The starting design was a nanobody (VHH) modelled against a DUF930 domain-containing protein from Hyphomicrobiales.

Target: MPHISAAPATLLLALVALSAGGLTAAQARSADDQMMRLEPSERIEQVCNTRAMGEVQRGQKGMHPDELVAYAYRDPVVKGAKINAPGAAVRSGGTWYHMAYECETAHEGLDVTRFHYTLGAAIPTSEWGAHYLVGQ

Starting design: QVQLVESGGGMVQPGGSLRLSCAASGFFFSNKAMSWVRRAPGKGPEWVSDINGDGVRTNYADSVKGRFTISRDNAKNTLYLQMNSLKPEDTALYYCARAVRRSLEGLSNWGQGTQVTVSS

Here is the predicted structure of the unmutated complex.
Amino acid sequence: MPHISAAPATLLLALVALSAGGLTAAQARSADDQMMRLEPSERIEQVCNTRAMGEVQRGQKGMHPDELVAYAYRDPVVKGAKINAPGAAVRSGGTWYHMAYECETAHEGLDVTRFHYTLGAAIPTSEWGAHYLVGQ
Amino acid sequence: QVQLVESGGGMVQPGGSLRLSCAASGFFFSNKAMSWVRRAPGKGPEWVSDINGDGVRTNYADSVKGRFTISRDNAKNTLYLQMNSLKPEDTALYYCARAVRRSLEGLSNWGQGTQVTVSS
Repeated sequence: MPHISAAPATLLLALVALSAGGLTAAQARSADDQMMRLEPSERIEQVCNTRAMGEVQRGQKGMHPDELVAYAYRDPVVKGAKINAPGAAVRSGGTWYHMAYECETAHEGLDVTRFHYTLGAAIPTSEWGAHYLVGQ
Repeated sequence: QVQLVESGGGMVQPGGSLRLSCAASGFFFSNKAMSWVRRAPGKGPEWVSDINGDGVRTNYADSVKGRFTISRDNAKNTLYLQMNSLKPEDTALYYCARAVRRSLEGLSNWGQGTQVTVSS
């Protein structure tokens, strides 16, 4: 069974894949193999979640996302190589924020070719439990 | 394909115990909240228990609290339900599901279920 650590699989896979110069060719193939064990829609979601956190960090001053839940408020819709996640949530600095994103992938969901998002308001802590959102 | 396969059901006398398992594949099990749901004969689905991805935060329906224990082994991609002090009213088809939100509408990717029958 594919097993990726307790942190969001997208974040951990991205961090492993982006580890500074430490990956051998065998380790890179192993990471791709683990991703390829996921159902295509799960793989697309994980790759897009990693990109989404990176885009929020780049585009939003002071944000350092460390977890994203694509389905927190609404199920994402995956069609072919594209995902629309209108009810996502992203955590930065111990606070969850509403988020919506659209993402397009290539190479069997391993690469992101197009990405767009909007960041919403902070989510009140009273709502976190009902959406399985975990504080730090 | 996302797949959840329940096992461990069977026939047991009142007061007995069973341990259900749910083997997960096709998704990142360790960061998903999971739930057990049951369907008794002639009734709609009843939420039984849930557990957060970290395996620490658990919740139970009042009807099973103190008798049932949910747990998970993230290394084995397996969810468990330990059922003790079983009663005839626990007779049901037991399903595991991904718990995307805390409601019946927030359950997805249901398994096929495993039958638990409690009778003398």

All structures and binding changes here were computed, not measured. Residues are numbered sequentially along each chain, not by an antibody scheme.

The binder's N-terminus and CDR1 lay along target Leu38, Glu39, Glu42 and Gln46, and Arg98 of CDR3 formed a salt bridge with Glu42. Binder Lys32, Val100 and Arg101 met a target loop running from Tyr71 to Asp75. In another loop, target Tyr132 was surrounded by binder Ala33, Asp50, Ala99 and Arg102.

## Step 1: N31Q

N31Q was predicted to be favorable against the target. In CDR1, Asn31 had only grazed target Tyr71, whereas Gln31 hydrogen-bonded to Gln46 in a target helix. The extra methylene probably gave the amide the reach it needed. Binder Lys32 also gained a salt bridge with target Glu45, and this variant became the running best.

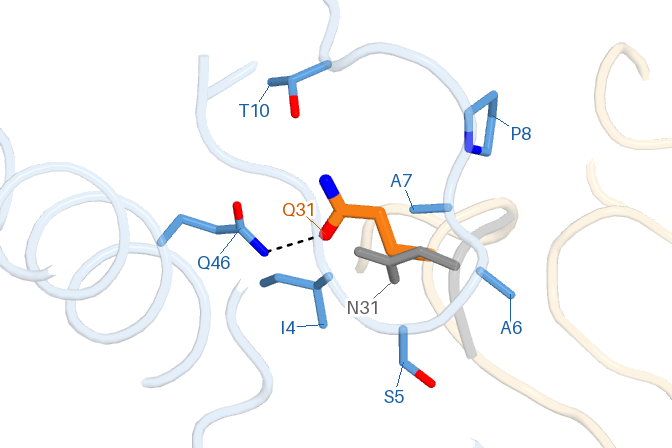
N31Q, with the old side chain in gray, the new one in orange, and target residues including Ala7 and Gln46 in blue. The close-ups each come from a single predicted structure, whose polar contacts are dashed; a bond that most other predictions lack is treated as absent in the text.

## Step 2: G26N

G26N was likely a large setback for predicted binding. Gly26 in CDR1 had made a backbone-to-backbone hydrogen bond with target Glu39, and the variant could not be placed reliably on the target. Glycine may permit a backbone shape or close approach that asparagine does not. Gly26 stayed.

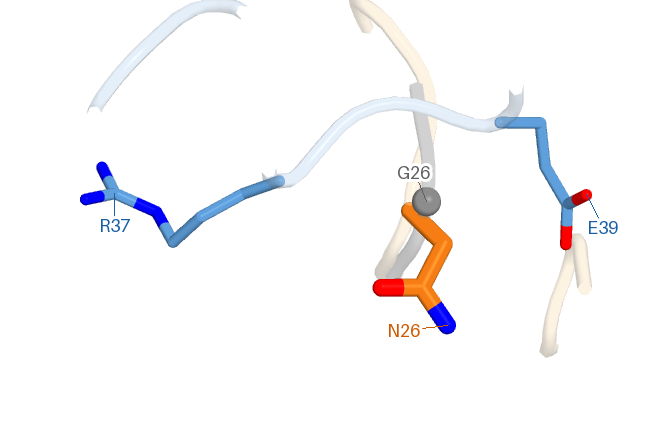
G26N beside target Arg37 and Glu39.

## Step 3: S30E+N52Y

Per the model, binding after S30E+N52Y moved sharply upward from the running best. In CDR2, Asn52 had rested against target Val134, and Tyr52 covered both Val134 and Tyr132. In CDR1, Ser30 had brushed target Ala7, while Glu30 found no lasting partner. An aromatic ring against a largely hydrophobic patch is a plausible source of the gain, but neither replacement was tested alone. Both were carried forward.

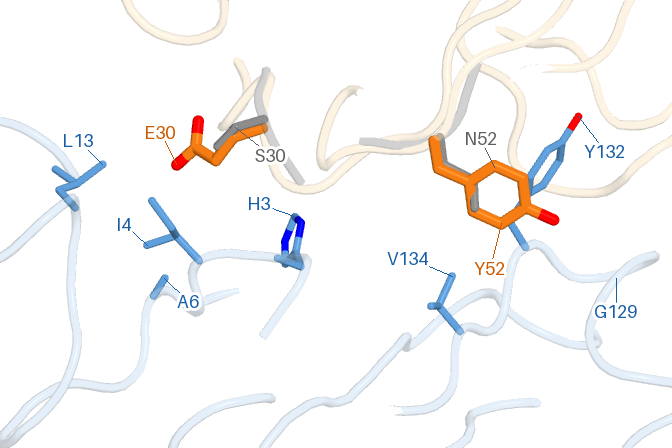
S30E+N52Y with target residues including Ala6, Gly129, Tyr132 and Val134.

## Step 4: G53L

The prediction for G53L was unfavorable. Gly53 in CDR2 had skimmed target Pro2, and Leu53 settled against target Val134 in a shifted pose. Binder Tyr52 gained packing and a hydrogen bond at the backbone of target Gly129, but binder Gln1 and Arg101 lost their packing against target Glu39 and Tyr73, respectively. Those losses may have outweighed the gains, and the replacement was dropped.

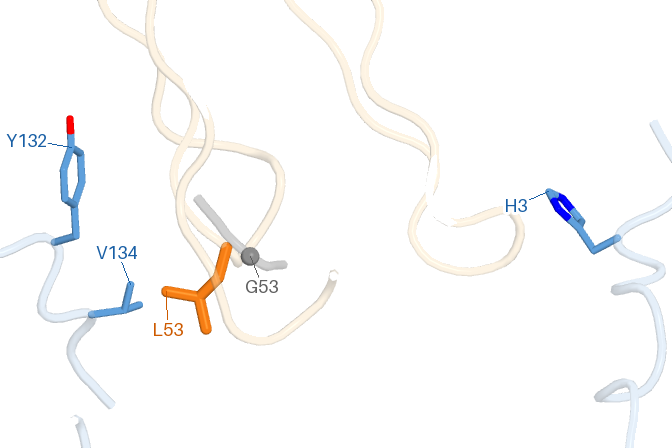
G53L with target His3, Tyr132 and Val134.

## Step 5: A99I

A99I was computed to be a major setback. Ala99 in CDR3 had sat against target Tyr132, and with isoleucine no dependable pose emerged. The space beside that ring probably fitted a methyl group but not a larger, branched side chain. Ala99 was retained.

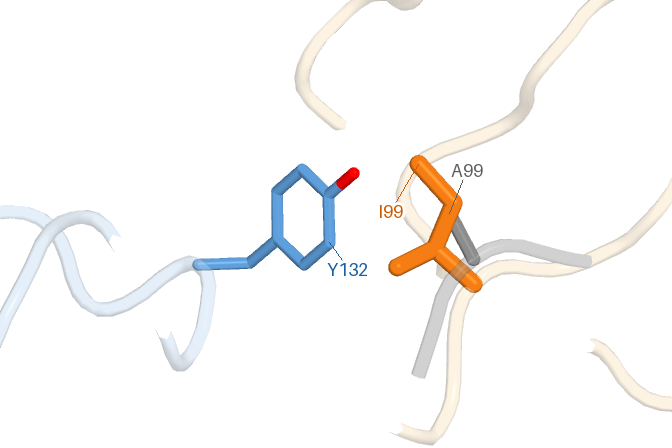
A99I laid onto the earlier design's pose, beside target Tyr132.

## Step 6: F27M

After F27M, modelled binding moved neither up nor down to any clear degree. Phe27 in CDR1 had lain against target Glu42, while Met27 only grazed it and Leu38. Binder Phe28 traded packing against target Leu38 for a backbone hydrogen bond to Glu42. Binder Gln31 bonded to the backbone of target Leu68 and binder Arg98 met target Tyr71, but binder Arg101 lost target Ala72 and Tyr73. These changes apparently cancelled, and Phe27 stayed.

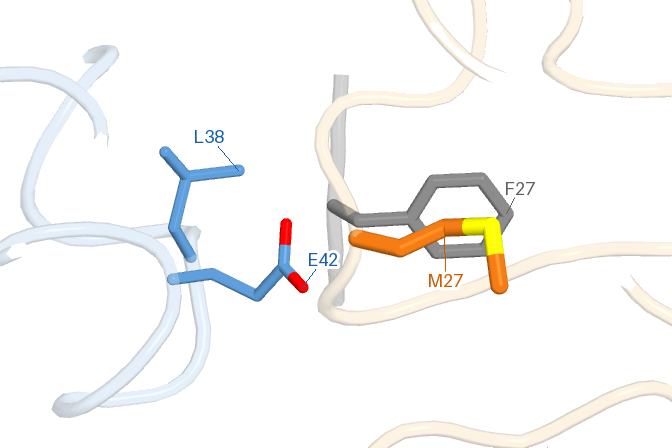
F27M with target Leu38 and Glu42.

## Step 7: Y52N+R101G

Y52N+R101G came out strongly unfavorable in the prediction. Binder Tyr52 had covered target Tyr132 and Val134. Arg101 in CDR3 had hydrogen-bonded to the backbone of target Tyr71, lain along Ala72 and Tyr73, and formed a salt bridge with Asp75. The variant had no reliable pose, perhaps because separate target loops lost their partners at once. The pair was set aside.

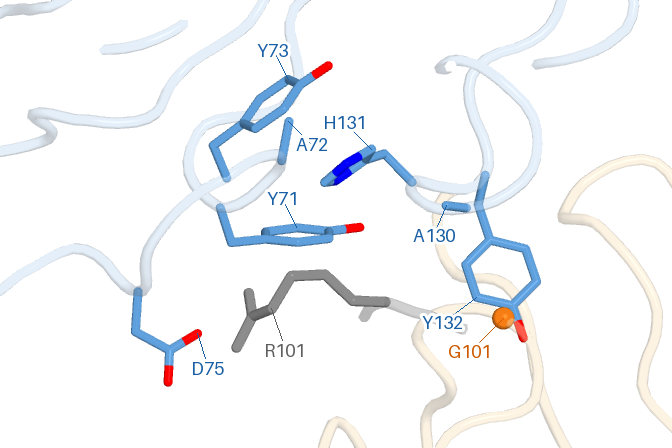
R101G laid onto the earlier design's pose, with target residues including Tyr71, Ala72, Tyr73 and Asp75.

## Step 8: G53N

G53N was likely a wash for predicted binding. In place of glycine's faint contact with target Pro2, Asn53 in CDR2 hydrogen-bonded to target Glu67. The pose shifted, with binder Tyr52 bonding to the backbone of target Gly129 and binder Gln1 losing its backbone hydrogen bond to target Glu39. As with leucine, a local gain seemed to carry a cost elsewhere. Gly53 remained.

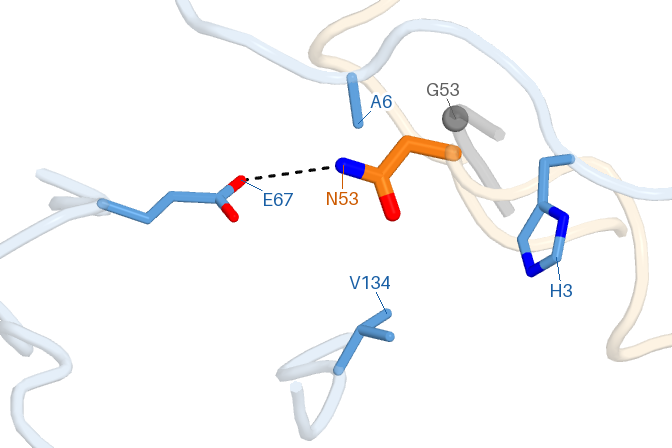
G53N with target His3, Ala6, Glu67 and Val134.

## Step 9: K32Y+V100W

Per the model, K32Y+V100W sent binding far below the running best. Lys32 in CDR1 and Val100 in CDR3 had both leaned on target Tyr71, and in the running best Lys32 also paired with target Glu42. No trustworthy placement was found for the variant. Crowding by the large rings or loss of the positive charge could account for this, and neither replacement was kept.

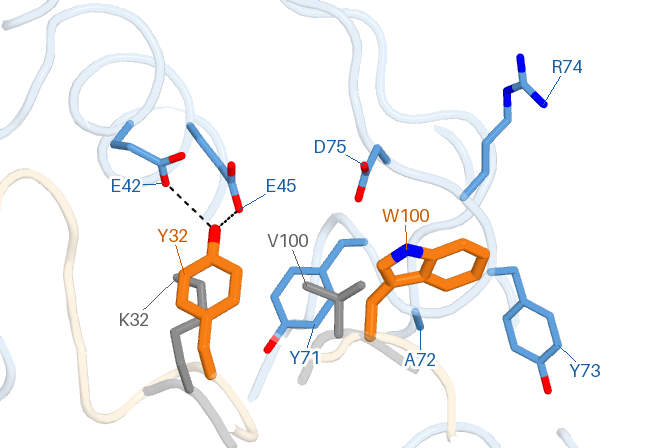
K32Y+V100W with target residues including Glu42, Glu45, Tyr71 and Asp75.

## Step 10: Q31N+Y52N

Q31N+Y52N was modelled as highly unfavorable. Binder position 31 gave up its hydrogen bond to target Gln46 and rested against Ser5, while Asn52 scarcely reached target Tyr132 and Val134. Binder Gln1 also lost its packing against target Glu39. Both asparagines appeared too short for the earlier contacts, and binder Glu30, still present, did not compensate. The running best stood.

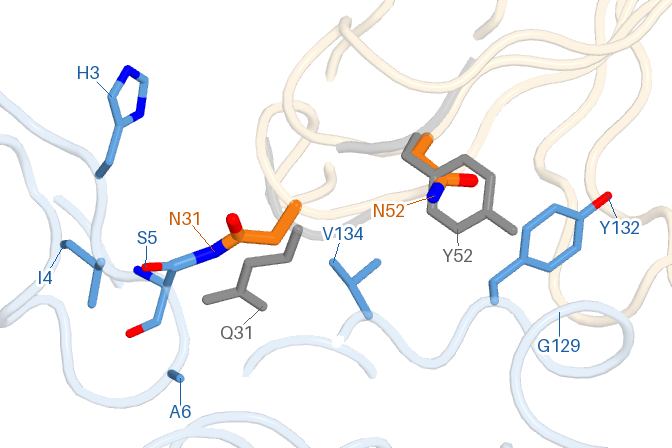
Q31N+Y52N with target residues including Ser5, Tyr132 and Val134.

## Step 11: G53Y+R101I

G53Y+R101I was expected to be a severe setback. Binder Gly53 had made little contact, but Arg101 had held the target loop from Tyr71 to Asp75, and isoleucine can supply neither its salt bridge nor its side-chain hydrogen bond. Tyrosine's bulk in CDR2 may also have interfered. The variant's pose was too uncertain to tell, and it was dropped.

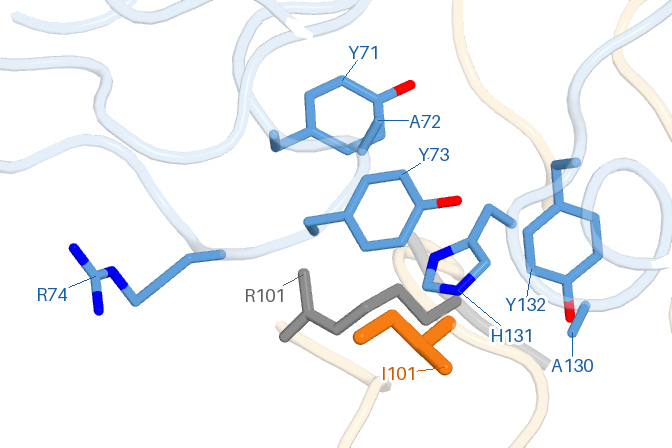
R101I with target residues including Tyr71, Ala72, Tyr73 and Arg74.

## Step 12: R101G

With R101G alone, computed binding moved steeply downward, and no convincing pose remained. Removing this CDR3 side chain was thus damaging even with binder Tyr52 in place. Arginine's length and charge probably let it run along target Ala72 and Tyr73 while pairing with Asp75, and glycine may also have loosened CDR3. Arg101 was kept.

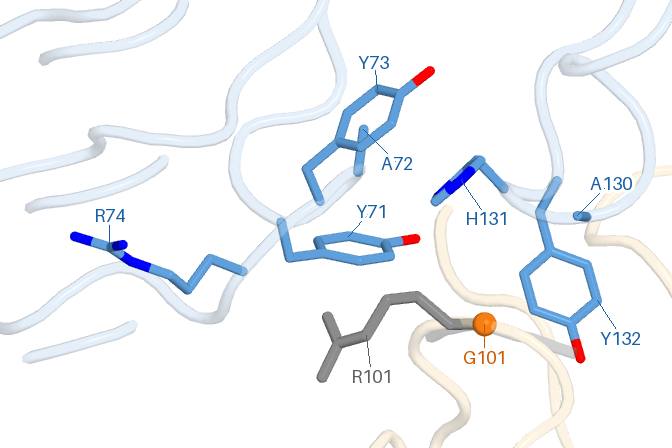
R101G with target residues including Tyr71, Ala72, Tyr73 and Arg74.

## Step 13: R102L

R102L was predicted to be very unfavorable against the target. Arg102 in CDR3 had made a backbone-to-backbone hydrogen bond with target Ala130 and lain against Ala130 and Tyr132. Leucine could in principle keep that bond and some packing, so the contacts do not fully explain why the variant could not be placed reliably. Arg102 stayed.

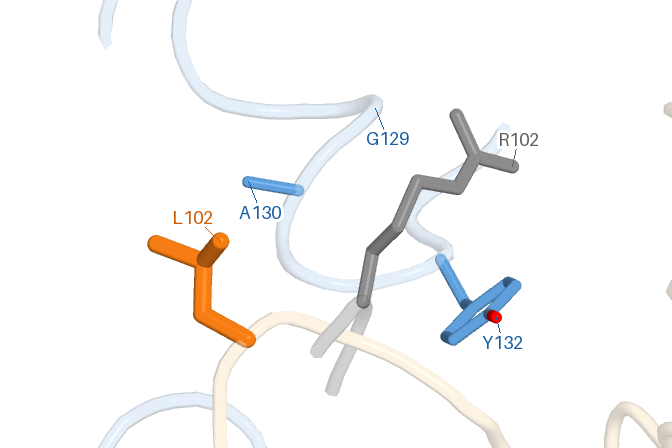
R102L laid onto the earlier design's pose, with target Gly129, Ala130 and Tyr132.

## Step 14: V100G+R101G

V100G+R101G was likely a large setback, by the model's estimate. It stripped CDR3 of valine's contact with target Tyr71 and arginine's hold on the same loop, leaving no dependable pose. Since R101G alone had already done comparable harm, this step said little about Val100. The running best was unchanged.

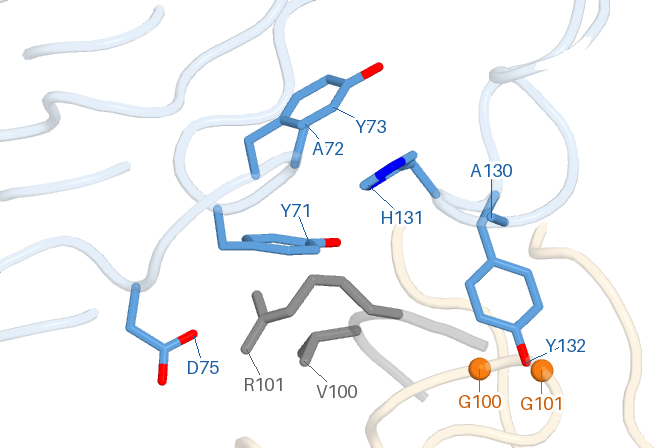
V100G+R101G laid onto the earlier design's pose, with target residues including Tyr71, Tyr73 and Asp75.

## Step 15: Q31T+K32R

Relative to the running best, predicted binding after Q31T+K32R fell a long way. In CDR1, Thr31 lost the hydrogen bond to target Gln46 and made no consistent contact, while Arg32 preserved lysine's salt bridge with target Glu42 and packing against Tyr71. This points toward threonine's short reach, although a cost from the bulkier arginine could not be excluded. Neither was carried forward.

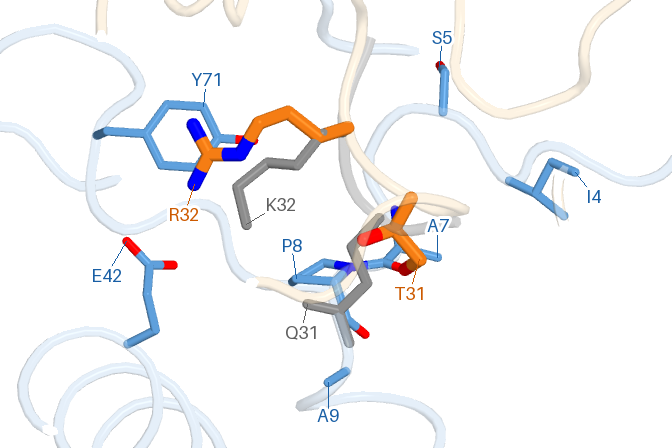
Q31T+K32R with target residues including Ser5, Glu42 and Tyr71.

## Step 16: A33Y+D54F

The computed effect of A33Y+D54F was strongly unfavorable. Ala33 in CDR1 had nestled against target Tyr132, whereas Asp54 in CDR2 had no regular target partner. The variant yielded no reliable placement. A tyrosine may have overfilled the space beside Tyr132, but the phenylalanine's part was not separated out. Both were discarded.

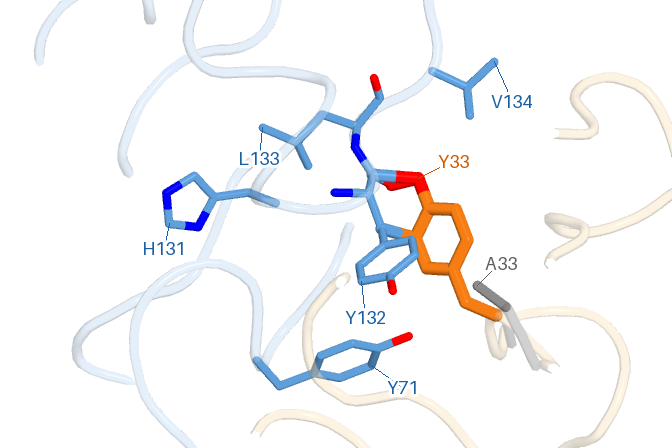
A33Y with target residues including Tyr71, His131, Tyr132 and Val134.

## Step 17: V100N

V100N was likely an improvement in predicted binding. Asn100 in CDR3 kept valine's contact with target Tyr71 and added a hydrogen bond to Asp75. Binder Arg101 gained packing against target Arg74, while binder Gln1 lost its packing against target Glu39. An amide of about valine's size seemed to suit a spot bordered by both a ring and a carboxylate. This variant became the running best.

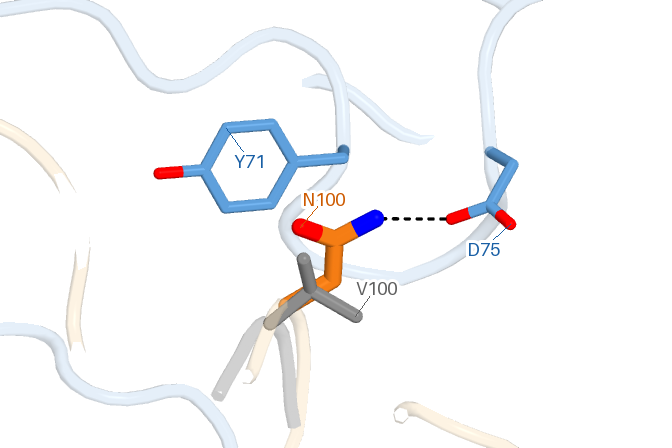
V100N with target Tyr71 and Asp75.

## The final design

The best design overall carried S30E+N31Q+N52Y+V100N. It was predicted to bind far better than the start, with a confidently modelled interface.

Final design: QVQLVESGGGMVQPGGSLRLSCAASGFFFEQKAMSWVRRAPGKGPEWVSDIYGDGVRTNYADSVKGRFTISRDNAKNTLYLQMNSLKPEDTALYYCARANRRSLEGLSNWGQGTQVTVSS

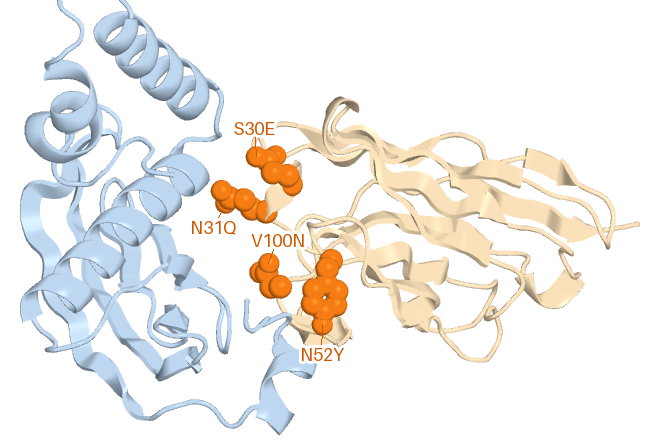
The whole final complex, with the target in pale blue, the binder in pale orange, and side chains that differ from the start as orange spheres.

## What this target wants from a binder

At the target loop from Tyr71 to Asp75, the predictions favored a long, positive arginine at binder position 101 and a compact hydrogen-bond donor, asparagine, at 100, both engaging Asp75. Around target Tyr132 and Val134, they favored designs with an aromatic Tyr52, small alanines at 33 and 99, and Arg102. Along target Glu39 to Gln46, they favored binder Gly26 for backbone pairing and a glutamine at 31, long enough to reach Gln46, while position 27 accepted phenylalanine or methionine. Binder Phe28, Asp50 and Arg98 also carried contacts but were never varied, and Glu30 had no demonstrated role.

The predictions argued against removing the binder's Arg101 side chain, and against asparagine at 26, leucine at 53 or 102, and isoleucine at 99. Large rings at 32, 33, 53, 54 and 100 also fared poorly, though each was tried only alongside another replacement. New contacts from position 53 came with a shifted pose and no predicted gain.